Designing a Minibinder for an RloB Domain-Containing Protein

This site on an RloB domain-containing protein from Bacteroidota poses a mixed chemical problem: hydrophobic side chains lie among charged residues and exposed backbone groups. A binder must cover the former without stranding the latter.

Target sequence: MSRSRAKRKKRKMNPTYWVFCEGETEEAYINFLKSHFRLPSIQIKAKVKGNSINQNYIAQYLKGAFTTSKDQVFLLYDIDAPKMLDRLCKIEDCELLISNPCIEFWFLLHYKNHKAVCKEAFCIKELKNRNGKYRKGIIDDQLLEKLVDKMDKAIERAKALDSPKNPSSTLYRLVELLKEA

Starting minibinder, 70 residues: MSRLEMLRWIKDMIEMIIKAIRAAMRRNIKQAGSSAEQFKAQEEFQEPIRIFRKALIEVERLIEEEEARQ

Predicted structure:
Amino acid sequence: MSRSRAKRKKRKMNPTYWVFCEGETEEAYINFLKSHFRLPSIQIKAKVKGNSINQNYIAQYLKGAFTTSKDQVFLLYDIDAPKMLDRLCKIEDCELLISNPCIEFWFLLHYKNHKAVCKEAFCIKELKNRNGKYRKGIIDDQLLEKLVDKMDKAIERAKALDSPKNPSSTLYRLVELLKEA
Amino acid sequence: MSRLEMLRWIKDMIEMIIKAIRAAMRRNIKQAGSSAEQFKAQEEFQEPIRIFRKALIEVERLIEEEEARQ
């Protein structure tokens, strides 16, 4: 009786982490985090919206969903151009999970401690040199192994960089949150 | 004051603190110049917000437990 009731109430009070994503690679990474952590006390919901993300879209999307005061909103975006960061900074009540130049830089930090200025093409080439299977939108078995095995190292490397300058990623902040949950 | 009343008061105080931190964050963002400065201003407030969100989740758990005993 008491244990069953407490379980249902606990589930009602669990936060949802709403992650609005630029594209399929970001969504795939969030789905990896859901599967890896398997937190019974937190729901993680990814929504691909792309470059037209704004305050009104987020407000309307959440209006149609059940939300609580414990919910958190994250924006998972590349900032290879200043205009994207300008747009993201205008959105209120969210945490920016940004990667400069791209999310592939966050993946690269799992392989090496890269600090030099770089472009998206360089990051993709470096990933493919180490994992011939790498494709946008897909977390293949080799990448999956690296994301698990080197997660703490990637966090350490990302924290040493000067966000939002190239190169950097603050995606580690979500990973830290999930580890501490 | 009952335990349940005290817990609800603590919950209200934590919610007020989070709102105040967010208001301070928004003010600092508006006073910043470049997008990089705005991002840095926003980032300074993320850790305090996370601390109080964790406290809020715990207080709500304690409220649920106390309600179940009532």

The structures here are computer models, so every effect on binding is a prediction and not a measurement.

The binder's second helix supplies most starting contacts, with its Phe39 nestled among target Leu85, Leu96, Ile98, Ser163, Pro164 and Thr170. Mutations always alter the binder, and each mutant is compared with the baseline, the best design so far.

Q: Binder Ile29 grazes target Cys89, and binder Gln42 rests on target Leu96. What do p.Ile29Tyr and p.Gln42Phe do together?

A: The pair is predicted to be strongly deleterious. Tyr29 lies against target Cys89 and Lys90, and Phe42 against target Cys94 and Leu96, while binder Arg50 leaves target Leu177. The rings may be too bulky for the helices to seat properly, though neither can be blamed individually.

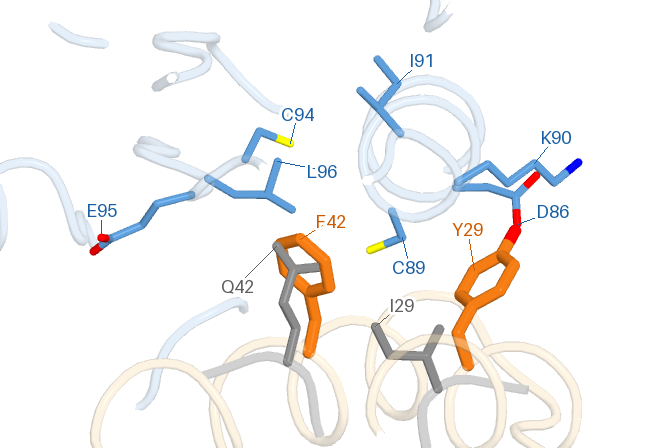
The p.Gln42Phe and p.Ile29Tyr sites near target Cys89, Lys90, Cys94 and Leu96, with old side chains gray, new ones orange and target residues blue. Throughout, dashed lines are the polar contacts of just the one model drawn; only those that persist from model to model count as bonds in the text.

Q: Arg61, in the second helix, has no lasting contact with the target. How does p.Arg61His fare?

A: A neutral effect is predicted. His61 also stays clear of the target, which probably explains the tolerance.

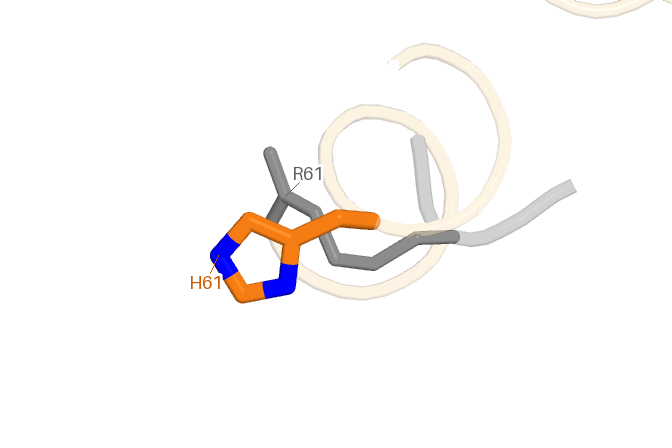
The p.Arg61His site, with no target residue near enough to draw.

Q: Binder Lys40 forms a salt bridge with target Asp162, hydrogen-bonds to the Ser163 backbone and touches Pro164. Binder Gln46 lies against target Glu95 and Arg173. What follows from p.Lys40Asn with p.Gln46Leu?

A: This mutant is predicted to be deleterious. Asn40 only brushes target Ser163 and Pro164, and Leu46 keeps just target Glu95. Losing the salt bridge is a plausible cause, but the two mutations are not separated.

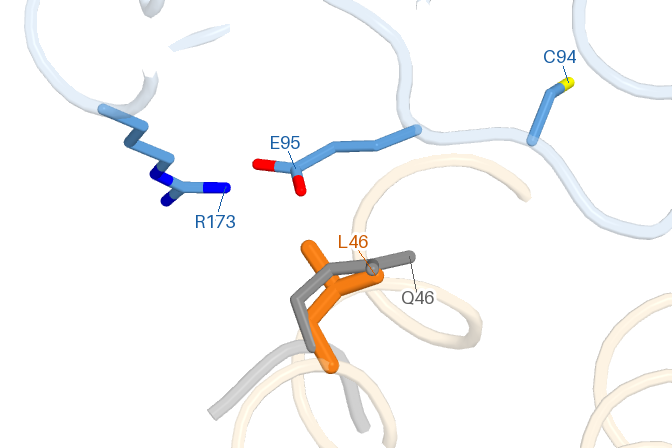
The p.Gln46Leu site beside target Cys94, Glu95 and Arg173.

Q: Binder Glu60 touches target Met13 and pairs with target Lys70, while binder Arg61 has no steady partner. What about p.Glu60Asp with p.Arg61His?

A: The combination is predicted to be beneficial and becomes the baseline. Asp60 keeps the Lys70 salt bridge but leaves Met13, and His61 makes no steady contact. Since p.Arg61His alone is neutral, Asp60 probably brings the gain, perhaps because a shorter acid gives up less flexibility on pairing.

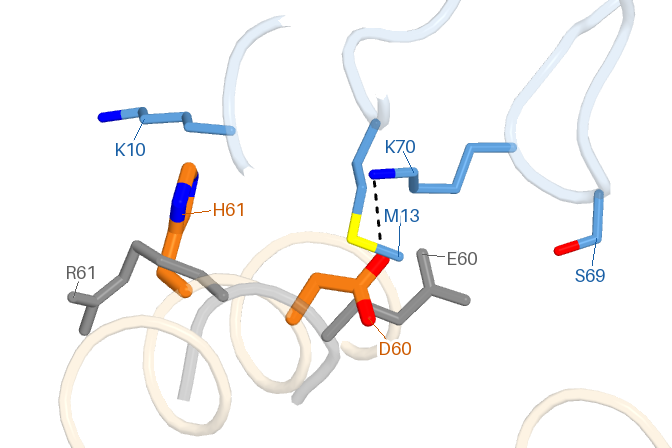
The p.Glu60Asp and p.Arg61His sites near target Met13 and Lys70.

Q: Binder Glu47 only skims target Arg173. Does p.Glu47Gln matter?

A: The prediction is deleterious. Gln47 skims Arg173 just as before, but binder Lys54 loses its salt bridge to target Glu180, and binder Ile57 leaves target Lys70. The local contacts do not explain these distant losses.

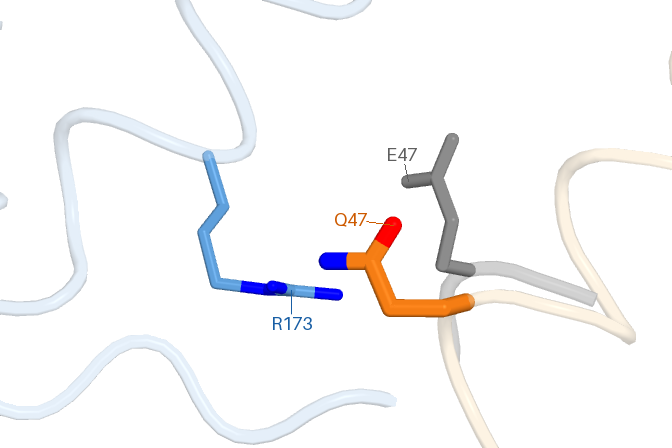
The p.Glu47Gln site with target Arg173.

Q: Binder Arg53 hydrogen-bonds to the backbone of target Asp71 and rests on Gln72, while binder Glu64 grazes target Met13. What is the effect of p.Arg53Glu with p.Glu64Gln?

A: Together they are predicted to be strongly deleterious. Glu53 bonds to target Gln72 but loses the backbone bond, Gln64 has no steady partner, and binder Glu15 loses its bond to target Ser69. Position 53 is the likelier culprit, since a carboxylate cannot donate a hydrogen bond to a backbone carbonyl and may be repelled by Asp71.

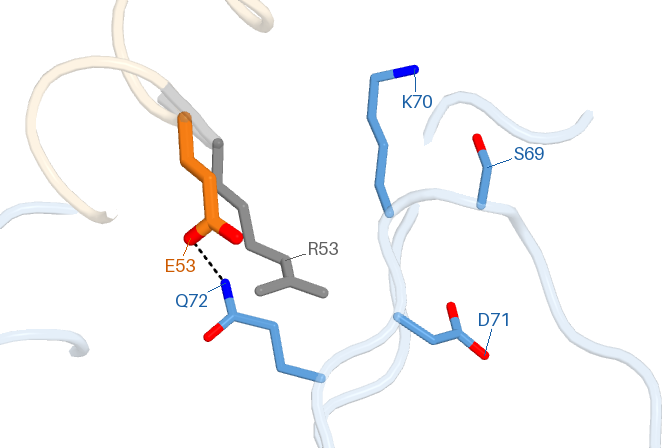
The p.Arg53Glu site facing target Ser69, Lys70, Asp71 and Gln72.

Q: With binder Glu64 still just brushing target Met13, what does p.Glu64Ala do?

A: It is predicted to be neutral. Ala64 makes no lasting contact, so the glutamate seems dispensable, which adds to the suspicion of Glu53 in the previous mutant.

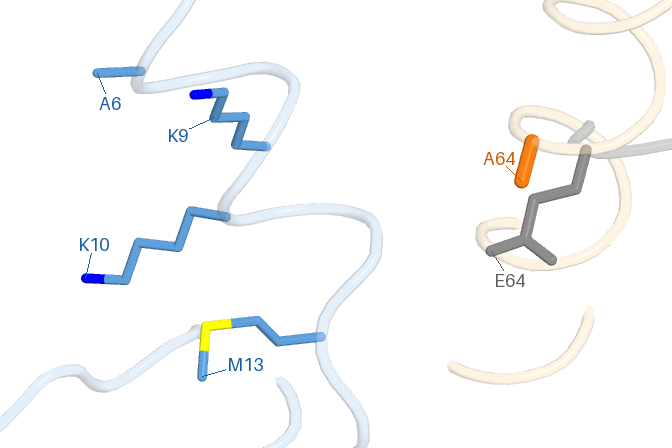
The p.Glu64Ala site near target Lys9, Lys10 and Met13.

Q: Binder Gln42 sits against target Leu96. What happens when p.Gln42Asn shortens it by one carbon?

A: The mutation is predicted to be beneficial and joins the baseline. Asn42 still touches Leu96 and now hydrogen-bonds to the backbone of target Cys94 and Leu96. The shorter amide appears well placed to satisfy this exposed backbone, which the earlier phenylalanine side chain cannot do.

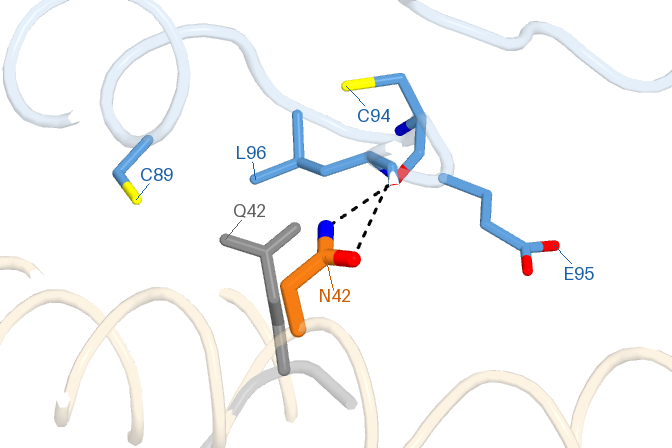
The p.Gln42Asn site alongside target Cys94, Glu95 and Leu96.

Q: Binder Gln46 now bonds to the backbone of target Cys94 and touches Glu95. Binder Leu56 covers target Ser69 and Lys70. How do p.Gln46Met and p.Leu56Phe fare together?

A: Their predicted effect is neutral. Met46 gives up the hydrogen bond and lies against target Gln72 and Glu95, while Phe56 keeps the leucine's partners. Added packing may offset the lost bond.

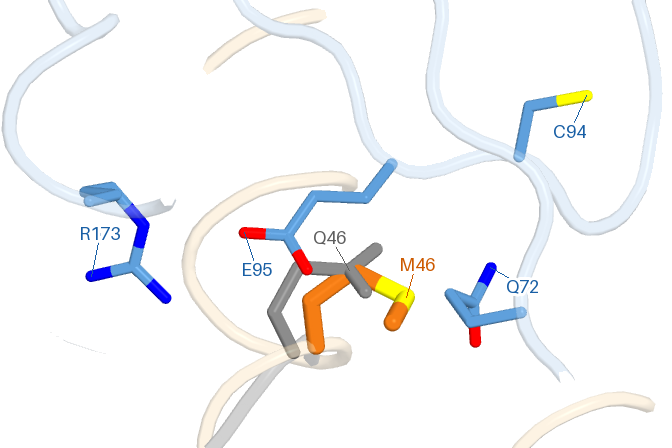
The p.Gln46Met site among target Gln72, Cys94, Glu95 and Arg173.

Q: Binder Ser35 touches target Leu85 and hydrogen-bonds to Asp86. What comes of p.Ser35Thr?

A: This too is predicted to be neutral. Thr35 keeps both interactions and adds packing against target Asp86. The shared hydroxyl probably matters more than the extra methyl.

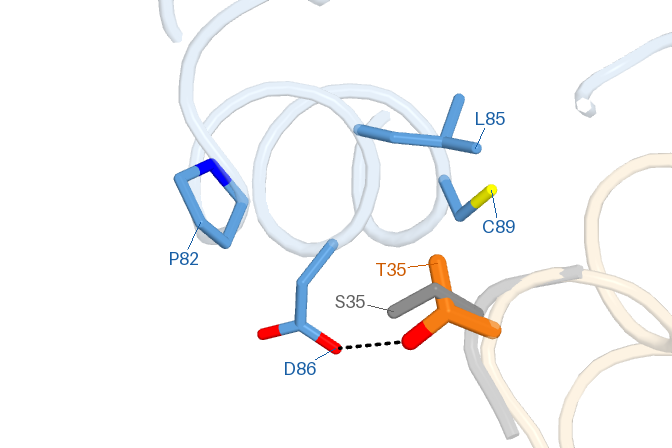
The p.Ser35Thr site next to target Leu85 and Asp86.

Q: Binder Ile57 leans on target Lys70, and binder Glu64 now grazes target Arg11. What do p.Ile57Thr and p.Glu64Ala bring?

A: The mutant comes out neutral in the prediction. Thr57 still meets target Lys70, while Ala64 and binder His61 touch target Met13. Threonine, branched like isoleucine, seems an adequate substitute.

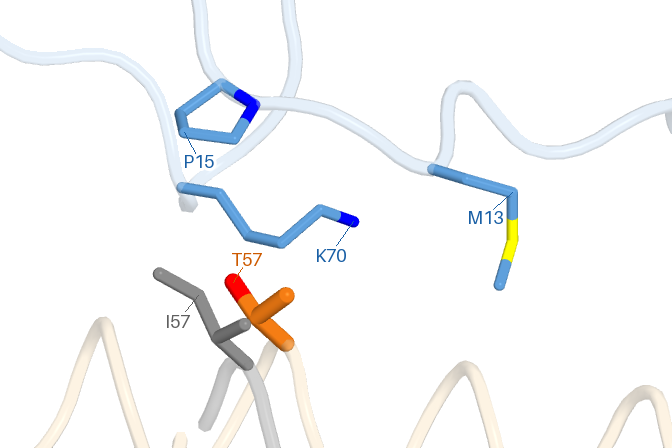
The p.Ile57Thr site near target Met13, Pro15 and Lys70.

Q: Binder Lys11, in the first helix, has no steady partner, and binder Glu43 forms a salt bridge with target Arg173. Binder Arg53 touches target Lys70 and Gln72, bonding to Gln72 and the Asp71 backbone. What results from p.Lys11His, p.Glu43Leu and p.Arg53Gln?

A: The trio is predicted to be beneficial, and all three enter the baseline. His11 remains free, and Leu43 lies against target Arg173 without the salt bridge. Gln53 keeps the arginine's hydrogen bonds and adds one to the backbone of target Ser69, while binder Arg22 gains bonds to target Gln72 and the Asp93 backbone. An uncharged amide that both donates and accepts may suit the loop around target Lys70, but no single mutation can be credited.

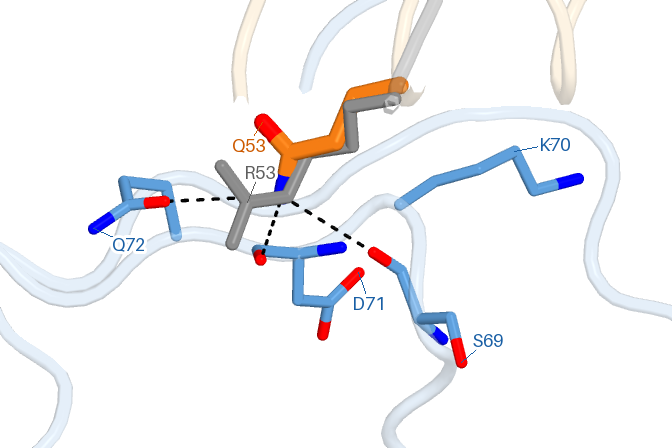
The p.Arg53Gln site against target Ser69, Lys70, Asp71 and Gln72.

Q: Binder Arg8 sits near the like charge of target Arg5, and binder Glu64 now rests on target Met13. What do p.Arg8Tyr and p.Glu64Val change?

A: The predicted result is neutral. Tyr8 removes the charge opposition but only brushes target Lys7 and Arg11, while Val64 meets target Arg11 and Met13. This end of the target may be too mobile to reward such contacts.

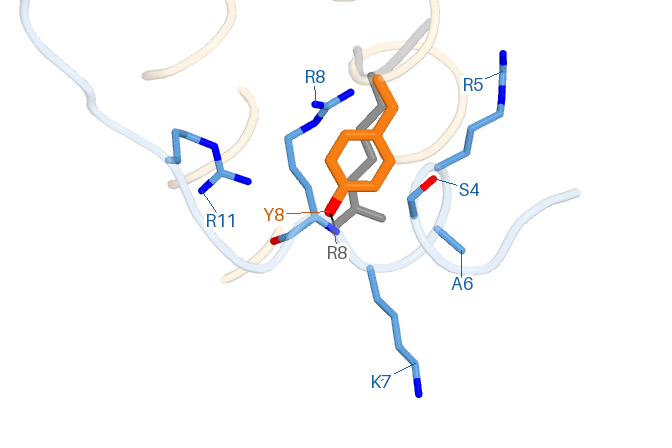
The p.Arg8Tyr site near target Arg5, Lys7 and Arg11.

Q: Binder Glu15 touches and hydrogen-bonds to target Ser69, and binder Leu43 lies against target Arg173. How does p.Glu15Asp with p.Leu43Gln compare?

A: The pair is predicted to be neutral. Asp15 keeps the Ser69 bond, and Gln43 bonds to target Arg173 and the Leu96 backbone, but binder Arg22 leaves target Asp93. The new bonds may merely repay the lost contacts and the cost of stripping water from an amide.

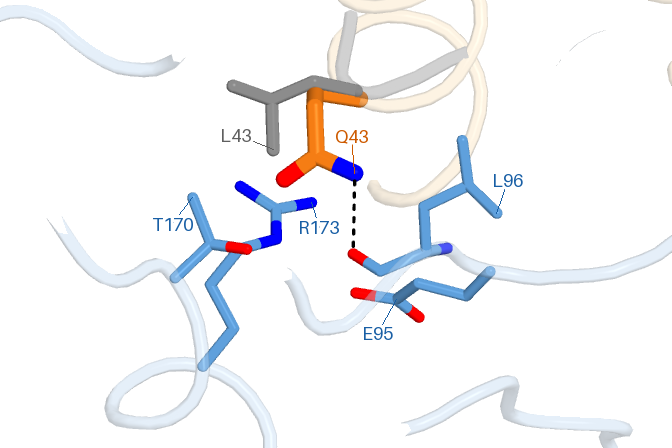
The p.Leu43Gln site among target Glu95, Leu96, Thr170 and Arg173.

Q: Binder Glu47 still only skims target Arg173. What does p.Glu47Ser do?

A: A neutral outcome is predicted. Ser47 makes the same faint contact. Serine also removes the charge, so charge loss alone is unlikely to explain the earlier result with glutamine.

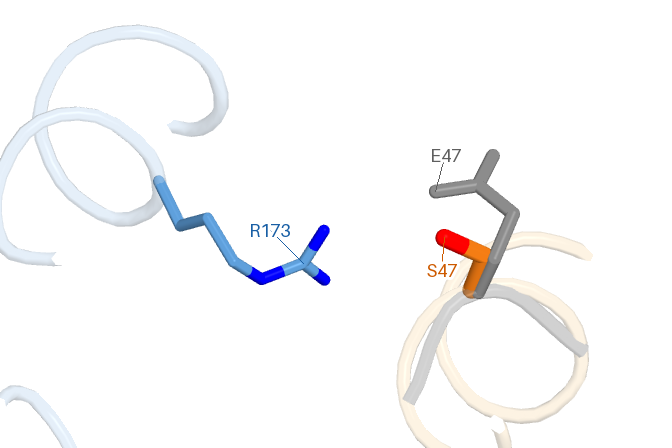
The p.Glu47Ser site with target Arg173.

The best design overall carries p.Lys11His, p.Gln42Asn, p.Glu43Leu, p.Arg53Gln, p.Glu60Asp and p.Arg61His. It is predicted to be a large improvement on the start, with a confidently modeled interface.

Final sequence: MSRLEMLRWIHDMIEMIIKAIRAAMRRNIKQAGSSAEQFKANLEFQEPIRIFQKALIEVDHLIEEEEARQ

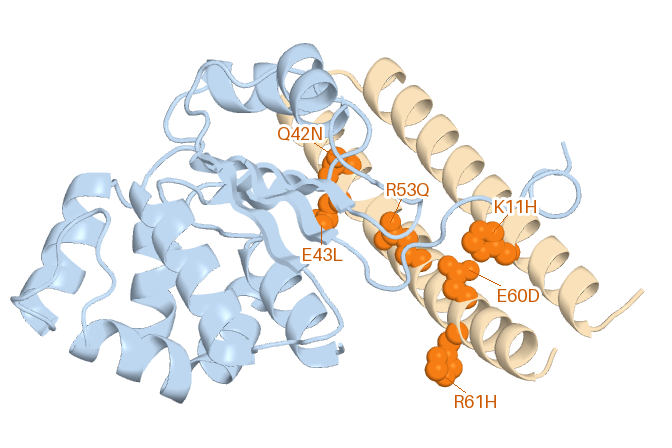
The final complex, with the target pale blue, the binder pale orange and side chains that differ from the start as orange spheres.

For this target, the predictions favor a hydrophobic anchor surrounded by well-fitted polar groups. Binder Phe39 fills the patch around target Leu85, Leu96 and Ile98, and binder Arg26 and Arg50 pair with target Asp93 and Glu95, although none of the three is tested by mutation. The clearest preferences are a short amide at binder position 42, for the backbone of target Cys94 and Leu96, and a short acid at 60, for target Lys70. With less certainty, the models favor an uncharged donor at 53 for the target's Ser69 to Gln72 stretch and a lysine at 40 for target Asp162.

Binder position 43 accepts leucine or glutamine against target Arg173, position 35 accepts either small hydroxyl residue, and 61 and 64 appear tolerant. The predictions argue against paired aromatics at 29 and 42, asparagine at 40 combined with leucine at 46, glutamine at 47 and, probably, an acid at 53.